Mutating a minibinder against an SgcJ/EcaC family oxidoreductase

The starting design is a 73-residue minibinder of three helices. It sits against an SgcJ/EcaC family oxidoreductase from Pseudomonadota, shown here as a sequence that may be one domain of the protein.

Target: MGRSEDNVSESARKGVEVLVARLLEASRQHDAAACAALFTENGVILSPYGTEARGRSAIESTHREWFEEGETNKRMELLEVGASGDVGYCILAYAGDYLQPDGSYSTESGKSVSVLKRQSSGEWKIHVSSLNSDKPPLA

Starting design: GITLAELEAQMRALVREELARLLRVPGLTAYEIRSETASAVAAELARRHPQFDEEVLKAYTRRFRRLNGLNNF

The predicted pose of the binder on its target:
């Protein structure tokens, strides 16, 4: 068995890096429509503590609600990329900061695993994203 | 001053009360119920504790509700 992560093409890796950079920028701008446009038409978000979001309209609404919670200083780190043909995956570490009533900030962080699809244009989009919080469930 | 934990205890009670009330109002979407809950809770907490910014309380109430699963209907 070879080094599978070493076998992802440089082109695929670069395309996924572009996708992640665009998602981070859209998130930092609180641009829910731009976030949703980075998903396939029938894409899905699976998130902790929430109902799944299926389709671009639901994905846009999900991002809008997250932004209404006051997320700021969004961070994303691409931890792993793999691809074969037009199907790929990535693992991201994500974090964001939230202003609390006392003026301090609370950080929410986690990892996501995403199934990716390369479009006919060559652009990579997110087909499924599953988010896993780093914090244990609240008591 | 009120601690964040004490504020959250009040917030939990108010969120439960508002969700229960709004679930009985016909014609509201799930988003409208969540949004109106956050607005009503933030307004009341700002009245009780005027040192807090109401818009910050509203955003915090939305996040608090999500993290605590206080939207199960």
């Amino acid at each position: 068995m070879g080094r599978s992560e070493d076998n992802v093409s440089e082109s695929a890796r670069k395309g996924v890096e572009v996708l992640v950079a665009r998602l981070l920028e859209a998130s930092r701008q609180h641009d829910a429509a731009a976030c949703a446009a980075l998903f396939t038409e029938n894409g899905v978000i699976l998130s902790p503590y929430g109902t799944e979001a299926r389709g671009r309209s639901a994905i846009e609404s999900t991002h809008r609600e997250w932004f209404e919670e006051g997320e700021t200083n969004k961070r994303m780190e691409l931890l792993e990329v793999g691809a074969s043909g037009d199907v790929g995956y990535c693992i991201l570490a994500y974090a964001g900061d939230y202003l609390q009533p006392d003026g301090s900030y609370s950080t929410e962080s986690g990892k996501s695993v995403s199934v990716l699809k390369r479009q006919s244009s060559g652009e990579w989009k997110i087909h499924v994203s599953s988010l896993n919080s780093d914090k244990p469930p609240l008591a | 001053g009120i601690t964040l934990a004490e504020l959250e205890a009040q917030m939990r009670a108010l969120v439960r009360e508002e969700l229960a009330r709004l679930l009985r109002v016909p014609g509201l979407t799930a988003y409208e119920i969540r949004s109106e809950t956050a607005s009503a809770v933030a307004a009341e907490l700002a009245r009780r504790h005027p040192q807090f910014d109401e818009e910050v309380l509203k955003a915090y109430t939305r996040r608090f509700r999500r993290l605590n699963g206080l939207n199960n209907f």

All structures and effects on binding come from computation, not from experiment.

The binder covers two neighbouring patches. At the first, its Leu4 and Leu7 (helix 1), Phe52 (a loop), and Val56, Leu57 and Tyr60 (helix 3) gather around the target's Leu99, Gln100 and Pro101. The second is acidic, built from the target's Glu65, Glu68, Glu69 and Glu108. The binder meets it with Tyr31 and Arg34 of helix 2 and Ala59, Arg62, Arg63 and Arg66 of helix 3. Further along helix 3, Leu67 rests against the target's Tyr49 and Leu138.

Every mutation is in the binder. Each variant is made from, and compared with, the best design so far, called the reference.

1. L57H with L67V brings a large predicted loss. In the reference, these helix 3 leucines touch the target's Pro101 (Leu57) and its Tyr49 and Leu138 (Leu67). The variant cannot be placed reliably on the target. Histidine is more polar than leucine and valine is shorter, so either could spoil a nonpolar contact, but their effects cannot be separated.

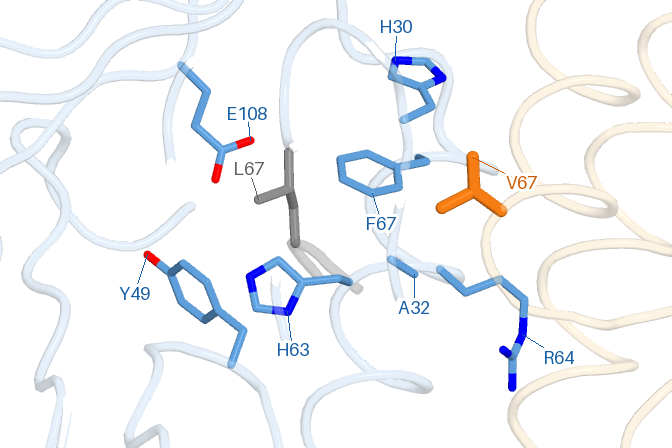
L67V, with the variant overlaid on the reference pose, shows the old side chain in gray, the new in orange and target residues, including Tyr49 and Glu108, in blue. Dashes in these pictures mark polar contacts in a single prediction; the discussion ignores those that don't recur across predictions.

2. With R63M, the modelled interface deteriorates. Arg63, in helix 3, lies against the target's Glu69 and Tyr98 and forms a salt bridge with its Glu108. Methionine keeps the contacts with Glu69 and Tyr98 but has no charge for the bridge, and the binder's Arg66 loses its own bridge to Glu108. A long, flexible chain seems insufficient here without the positive tip.

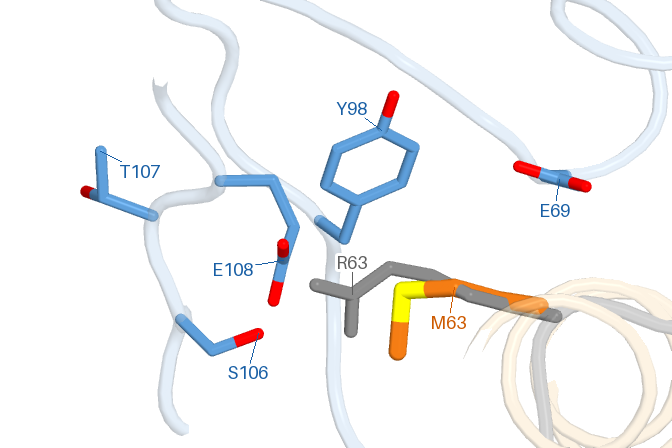
R63M is shown with the target's Glu69, Tyr98 and Glu108.

3. A59S leaves predicted binding about the same. Serine preserves the contact that this helix 3 alanine makes with the target's Glu69 and adds a hydrogen bond to the backbone of the target's Glu68. That bond may merely repay the cost of taking a hydroxyl out of water. The reference keeps alanine.

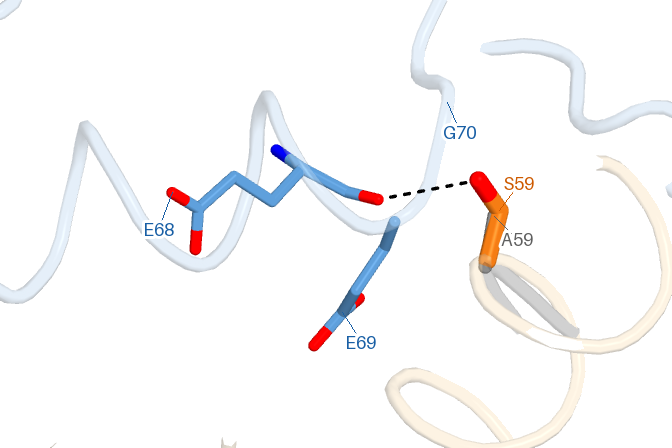
A59S is shown with the target's Glu68, Glu69 and Gly70.

4. L4T with F52L makes no real difference to the modelled interface, and neither is kept. Both original residues touch the target's Pro101. Leucine at loop position 52 still does, while threonine at position 4 makes no consistent contact. Other nonpolar side chains around the proline may cover for the loss.

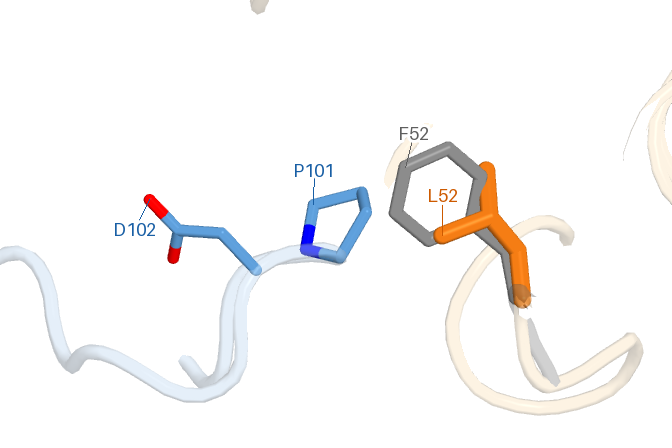
F52L is shown with the target's Pro101 and Asp102.

5. F52V is likewise neutral by the model and is set aside. Valine still reaches the target's Pro101, and the binder's Leu4 gains a contact with the target's Asp102. Position 52 apparently needs no aromatic ring.

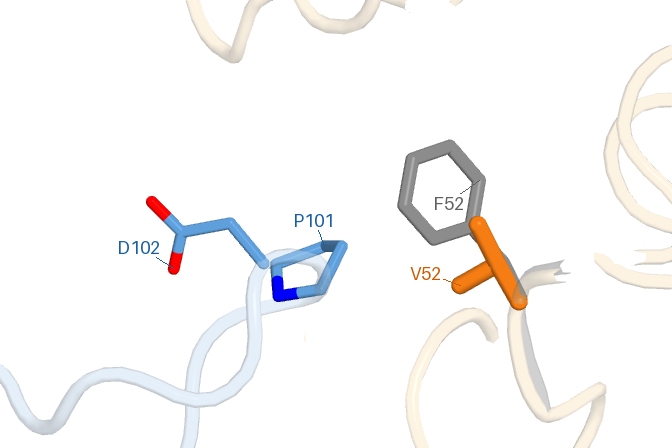
F52V is shown beside the target's Pro101 and Asp102.

6. A59Y makes a far poorer predicted binder. Where alanine touches only the target's Glu69, tyrosine spreads across Glu68, Glu69 and Gly70, and the binder's Asn72 gains a hydrogen bond to the target's Thr51. These added contacts do not explain the loss. Since serine is tolerated, a plausible inference is that the ring is too bulky to let helix 3 sit comfortably.

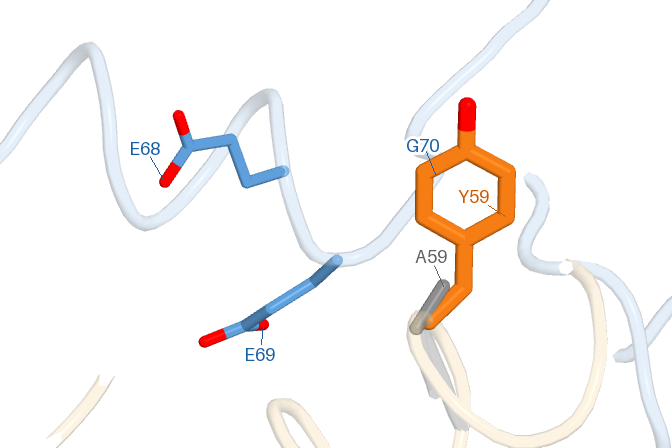
A59Y is shown with the target's Glu68, Glu69 and Gly70.

7. The R63E variant is much less likely to bind, by the model, and has no dependable bound position. The mutation removes arginine's salt bridge to the target's Glu108 and brings a negative charge to a site flanked by that residue and Glu69. Repulsion would explain why reversing the charge costs more than removing it with methionine.

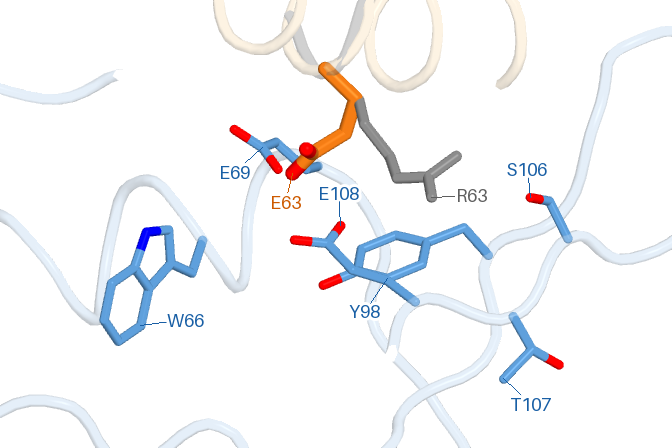
R63E, with the variant overlaid on the reference pose, is shown with the target's Glu69, Tyr98 and Glu108.

8. With R62W, the modelled interface improves. Arg62, in helix 3, touches the target's Glu68 and forms a salt bridge with it. Tryptophan gives up the bridge but lies across the target's Glu65, Glu68 and Glu69. Nearby, the binder's Tyr31 gains contact with the target's Arg64, Arg34 settles against the target's Glu65, and the binder's Arg65 forms a salt bridge with that same glutamate. Glutamates have nonpolar stems, and covering them with a broad ring may be worth more than the lost charge pair. This variant becomes the reference.

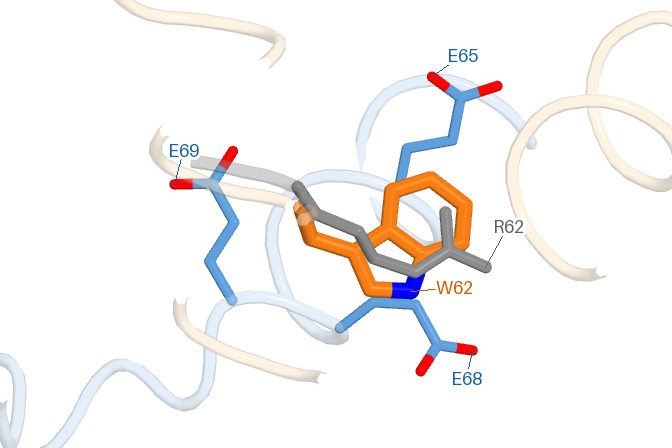
R62W is shown with the target's Glu65, Glu68 and Glu69.

9. R66E gives a predicted loss. The binder's Arg66, in helix 3, now touches the target's Tyr49 and forms salt bridges with its Glu69 and Glu108. Glutamate keeps the Tyr49 contact and hydrogen-bonds to the target's Trp66, but it forfeits the bridges and puts a like charge near Glu69. The binder's Arg34 and Arg65 also lose contacts with the target's Glu65. The new hydrogen bond seems too little to offset the charge mismatch.

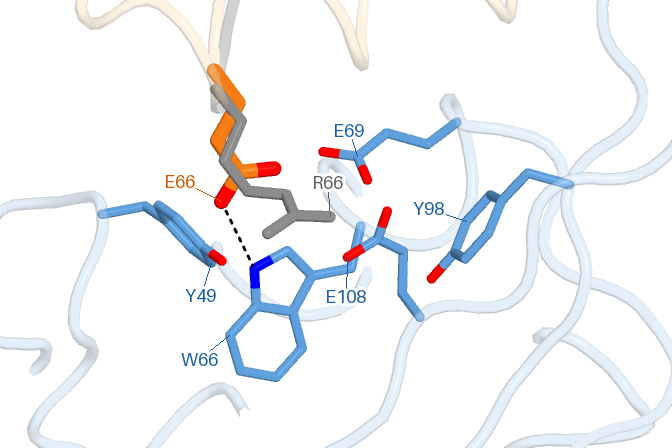
R66E is shown with the target's Tyr49, Trp66, Glu69 and Glu108.

10. A59S, now alongside Trp62, again leaves the prediction essentially unchanged. Serine touches the target's Glu69 as alanine does and again hydrogen-bonds to the backbone of the target's Glu68. The extra bond brings no evident advantage in either background, and alanine stays.

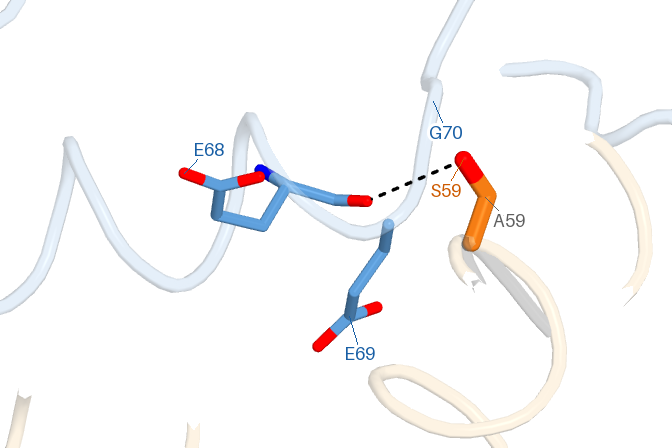
A59S is shown beside the target's Glu68, Glu69 and Gly70.

11. A46K with R65M makes a better predicted binder. Position 46, in helix 2, has no lasting contact with the target as either alanine or lysine. In helix 3, Met65 gives up arginine's salt bridge to the target's Glu65 and makes no stable contact in its place. The gains appear elsewhere: the binder's Leu4 reaches the target's Gln100 and Asp102, and Val56 reaches Gln100. The binder may sit slightly differently, but the cause is unclear and neither mutation can be credited alone. Both pass into the new reference.

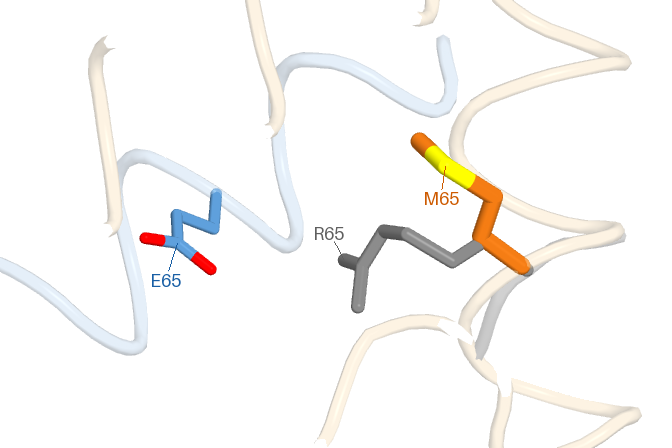
R65M is shown with the target's Glu65.

12. With R63I, the modelled interface deteriorates sharply. In this reference, Arg63 hydrogen-bonds to the target's Ser106 as well as bridging to its Glu108. Isoleucine touches the target's Glu69 and Tyr98 but can make neither polar bond, and the contacts just gained by the binder's Leu4 and Val56 disappear. As with methionine, nonpolar contact appears to be no substitute for arginine's charged end.

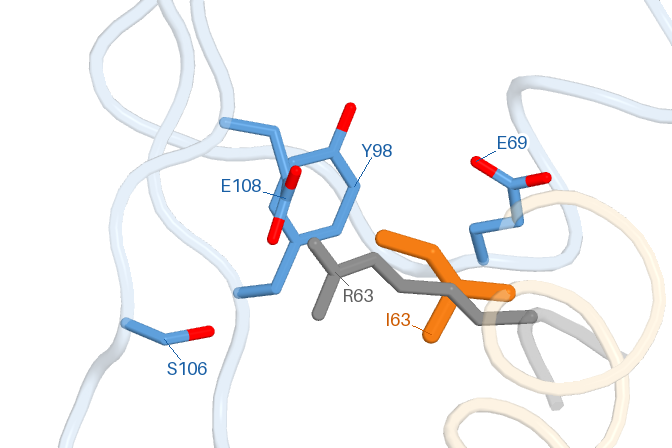
R63I is shown with the target's Glu69, Tyr98, Ser106 and Glu108.

13. F52V on the current reference gives neither a predicted gain nor a loss, and phenylalanine stays. The smaller side chain maintains contact with the target's Pro101, again suggesting that this loop position accepts nonpolar residues of different sizes.

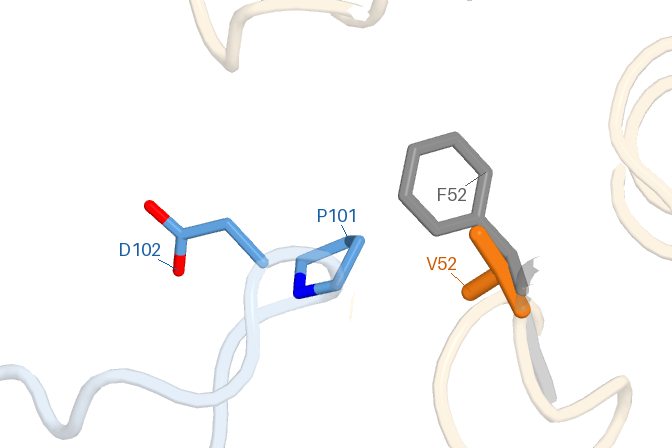
F52V is shown with Pro101 and Asp102 of the target.

14. A59Y with R63E produces a large predicted loss, and no convincing complex emerges. Ala59 normally touches the target's Glu69, while Arg63 bonds to its Ser106 and Glu108. Each mutation was very damaging alone in the starting design, so crowding and charge repulsion probably both contribute.

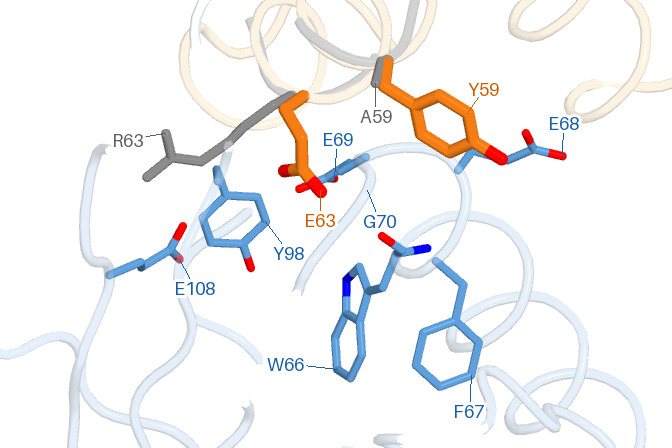
R63E and A59Y, with the variant overlaid on the reference pose, are shown with the target's Glu68, Glu69, Tyr98 and Glu108.

15. Y31E with V56L leaves the binder about as likely to bind, by the model, and is not kept. Tyr31, in helix 2, touches the target's Glu65 and hydrogen-bonds to its Glu68. Glutamate loses that bond and sits against the like-charged Glu65, but gains a salt bridge to the target's Arg64, so the effects may cancel. Leu56 retains valine's contacts with the target's Leu99, Gln100 and Pro101, and the binder's Asn72 gains a hydrogen bond to the target's Thr51.

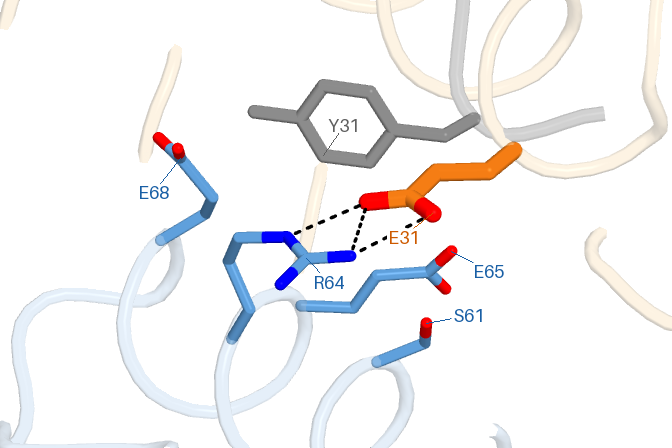
Y31E is shown with the target's Arg64, Glu65 and Glu68.

16. Y60L with L67F yields a much poorer predicted binder. In the reference, Tyr60 lies against the target's Gln100 and Pro101, and Leu67 against its Tyr49. The variant's placement is too uncertain to assign new contacts. Losing a ring at position 60, forcing one in at position 67, or both could disturb how helix 3 sits.

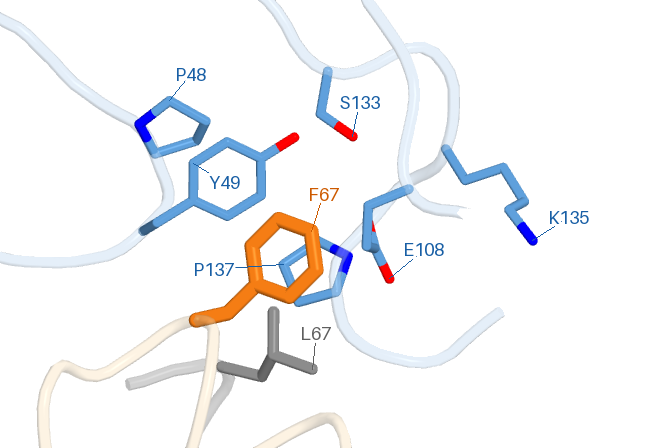
L67F is shown with the target's Pro48, Tyr49 and Glu108.

17. Y60L with N72V also gives a predicted loss, though a smaller one. Leu60 keeps the target's Pro101 but no longer reaches its Gln100, and the binder's Leu4 loses contact with the target's Gln100, Pro101 and Asp102. Loop position 72 only grazes the target's Gly50 and Thr51 as either residue. This points toward Y60L as the cause, although it is not tested alone. The heavier loss in variant 16 suggests that L67F does harm of its own.

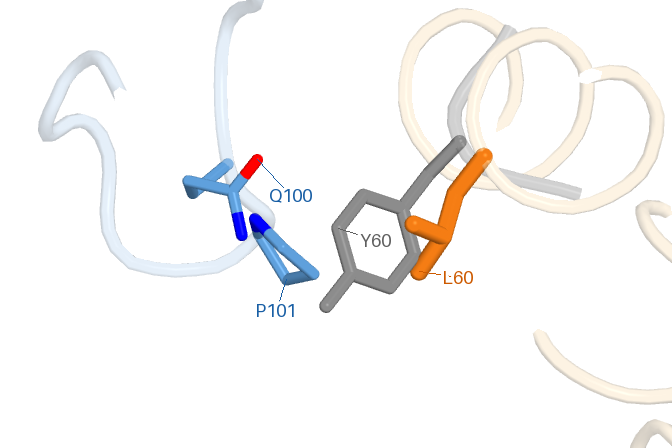
Y60L is shown with the target's Gln100 and Pro101.

18. With T61V, the modelled interface holds about level, and threonine stays. Neither side chain at this helix 3 position engages the target consistently, which fits the neutral result. The binder's Val56 loses contact with the target's Gln100 and Pro101 at no evident cost.

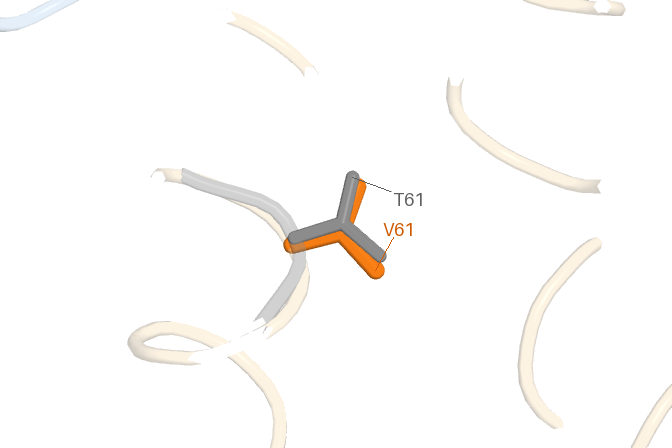
T61V is shown with no target residue near enough to be drawn.

The best design is variant 11, which carries A46K, R62W and R65M. It is a far better predicted binder than the starting design, and its interface is modelled with confidence.

Final design: GITLAELEAQMRALVREELARLLRVPGLTAYEIRSETASAVAAELKRRHPQFDEEVLKAYTWRFMRLNGLNNF

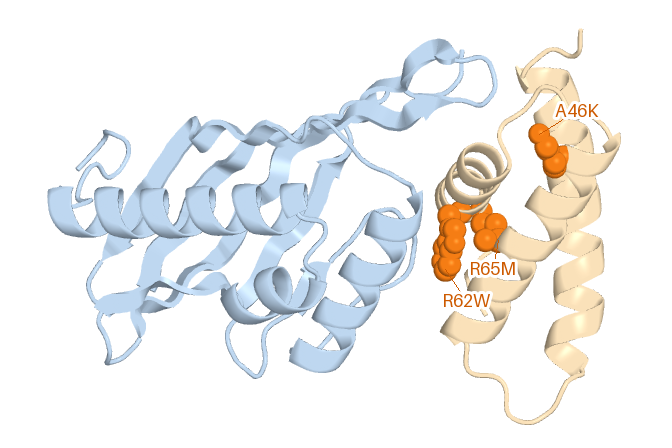
The whole final complex shows the target in pale blue and the binder in pale orange, with side chains that differ from the start as orange spheres.

At the target's acidic patch, the predictions favor arginine at binder positions 63 and 66, facing the target's Glu69 and Glu108. They disfavor glutamate at either position, and methionine or isoleucine at 63. Yet not every salt bridge is needed: position 62 does better with tryptophan across the target's Glu65, Glu68 and Glu69, and the bridge from binder position 65 is dispensable when A46K accompanies its loss. Position 59 should stay small, with alanine or serine rather than tyrosine. Arg34 keeps its bridge to the target's Glu65 but is never varied.

Around the target's Pro101, the predictions favor a largely nonpolar cluster of binder residues 4, 7, 52, 56, 57 and 60. Position 52 accepts smaller nonpolar side chains, and positions 4 and 56, like 31 at the acidic patch, tolerate the paired changes tried. Leu57, Tyr60 and Leu67, the last against the target's Tyr49, are best retained, although the evidence for them comes only from double mutations. Added contacts or hydrogen bonds alone do not ensure a predicted gain; what seems to matter is matching charge and size to each site.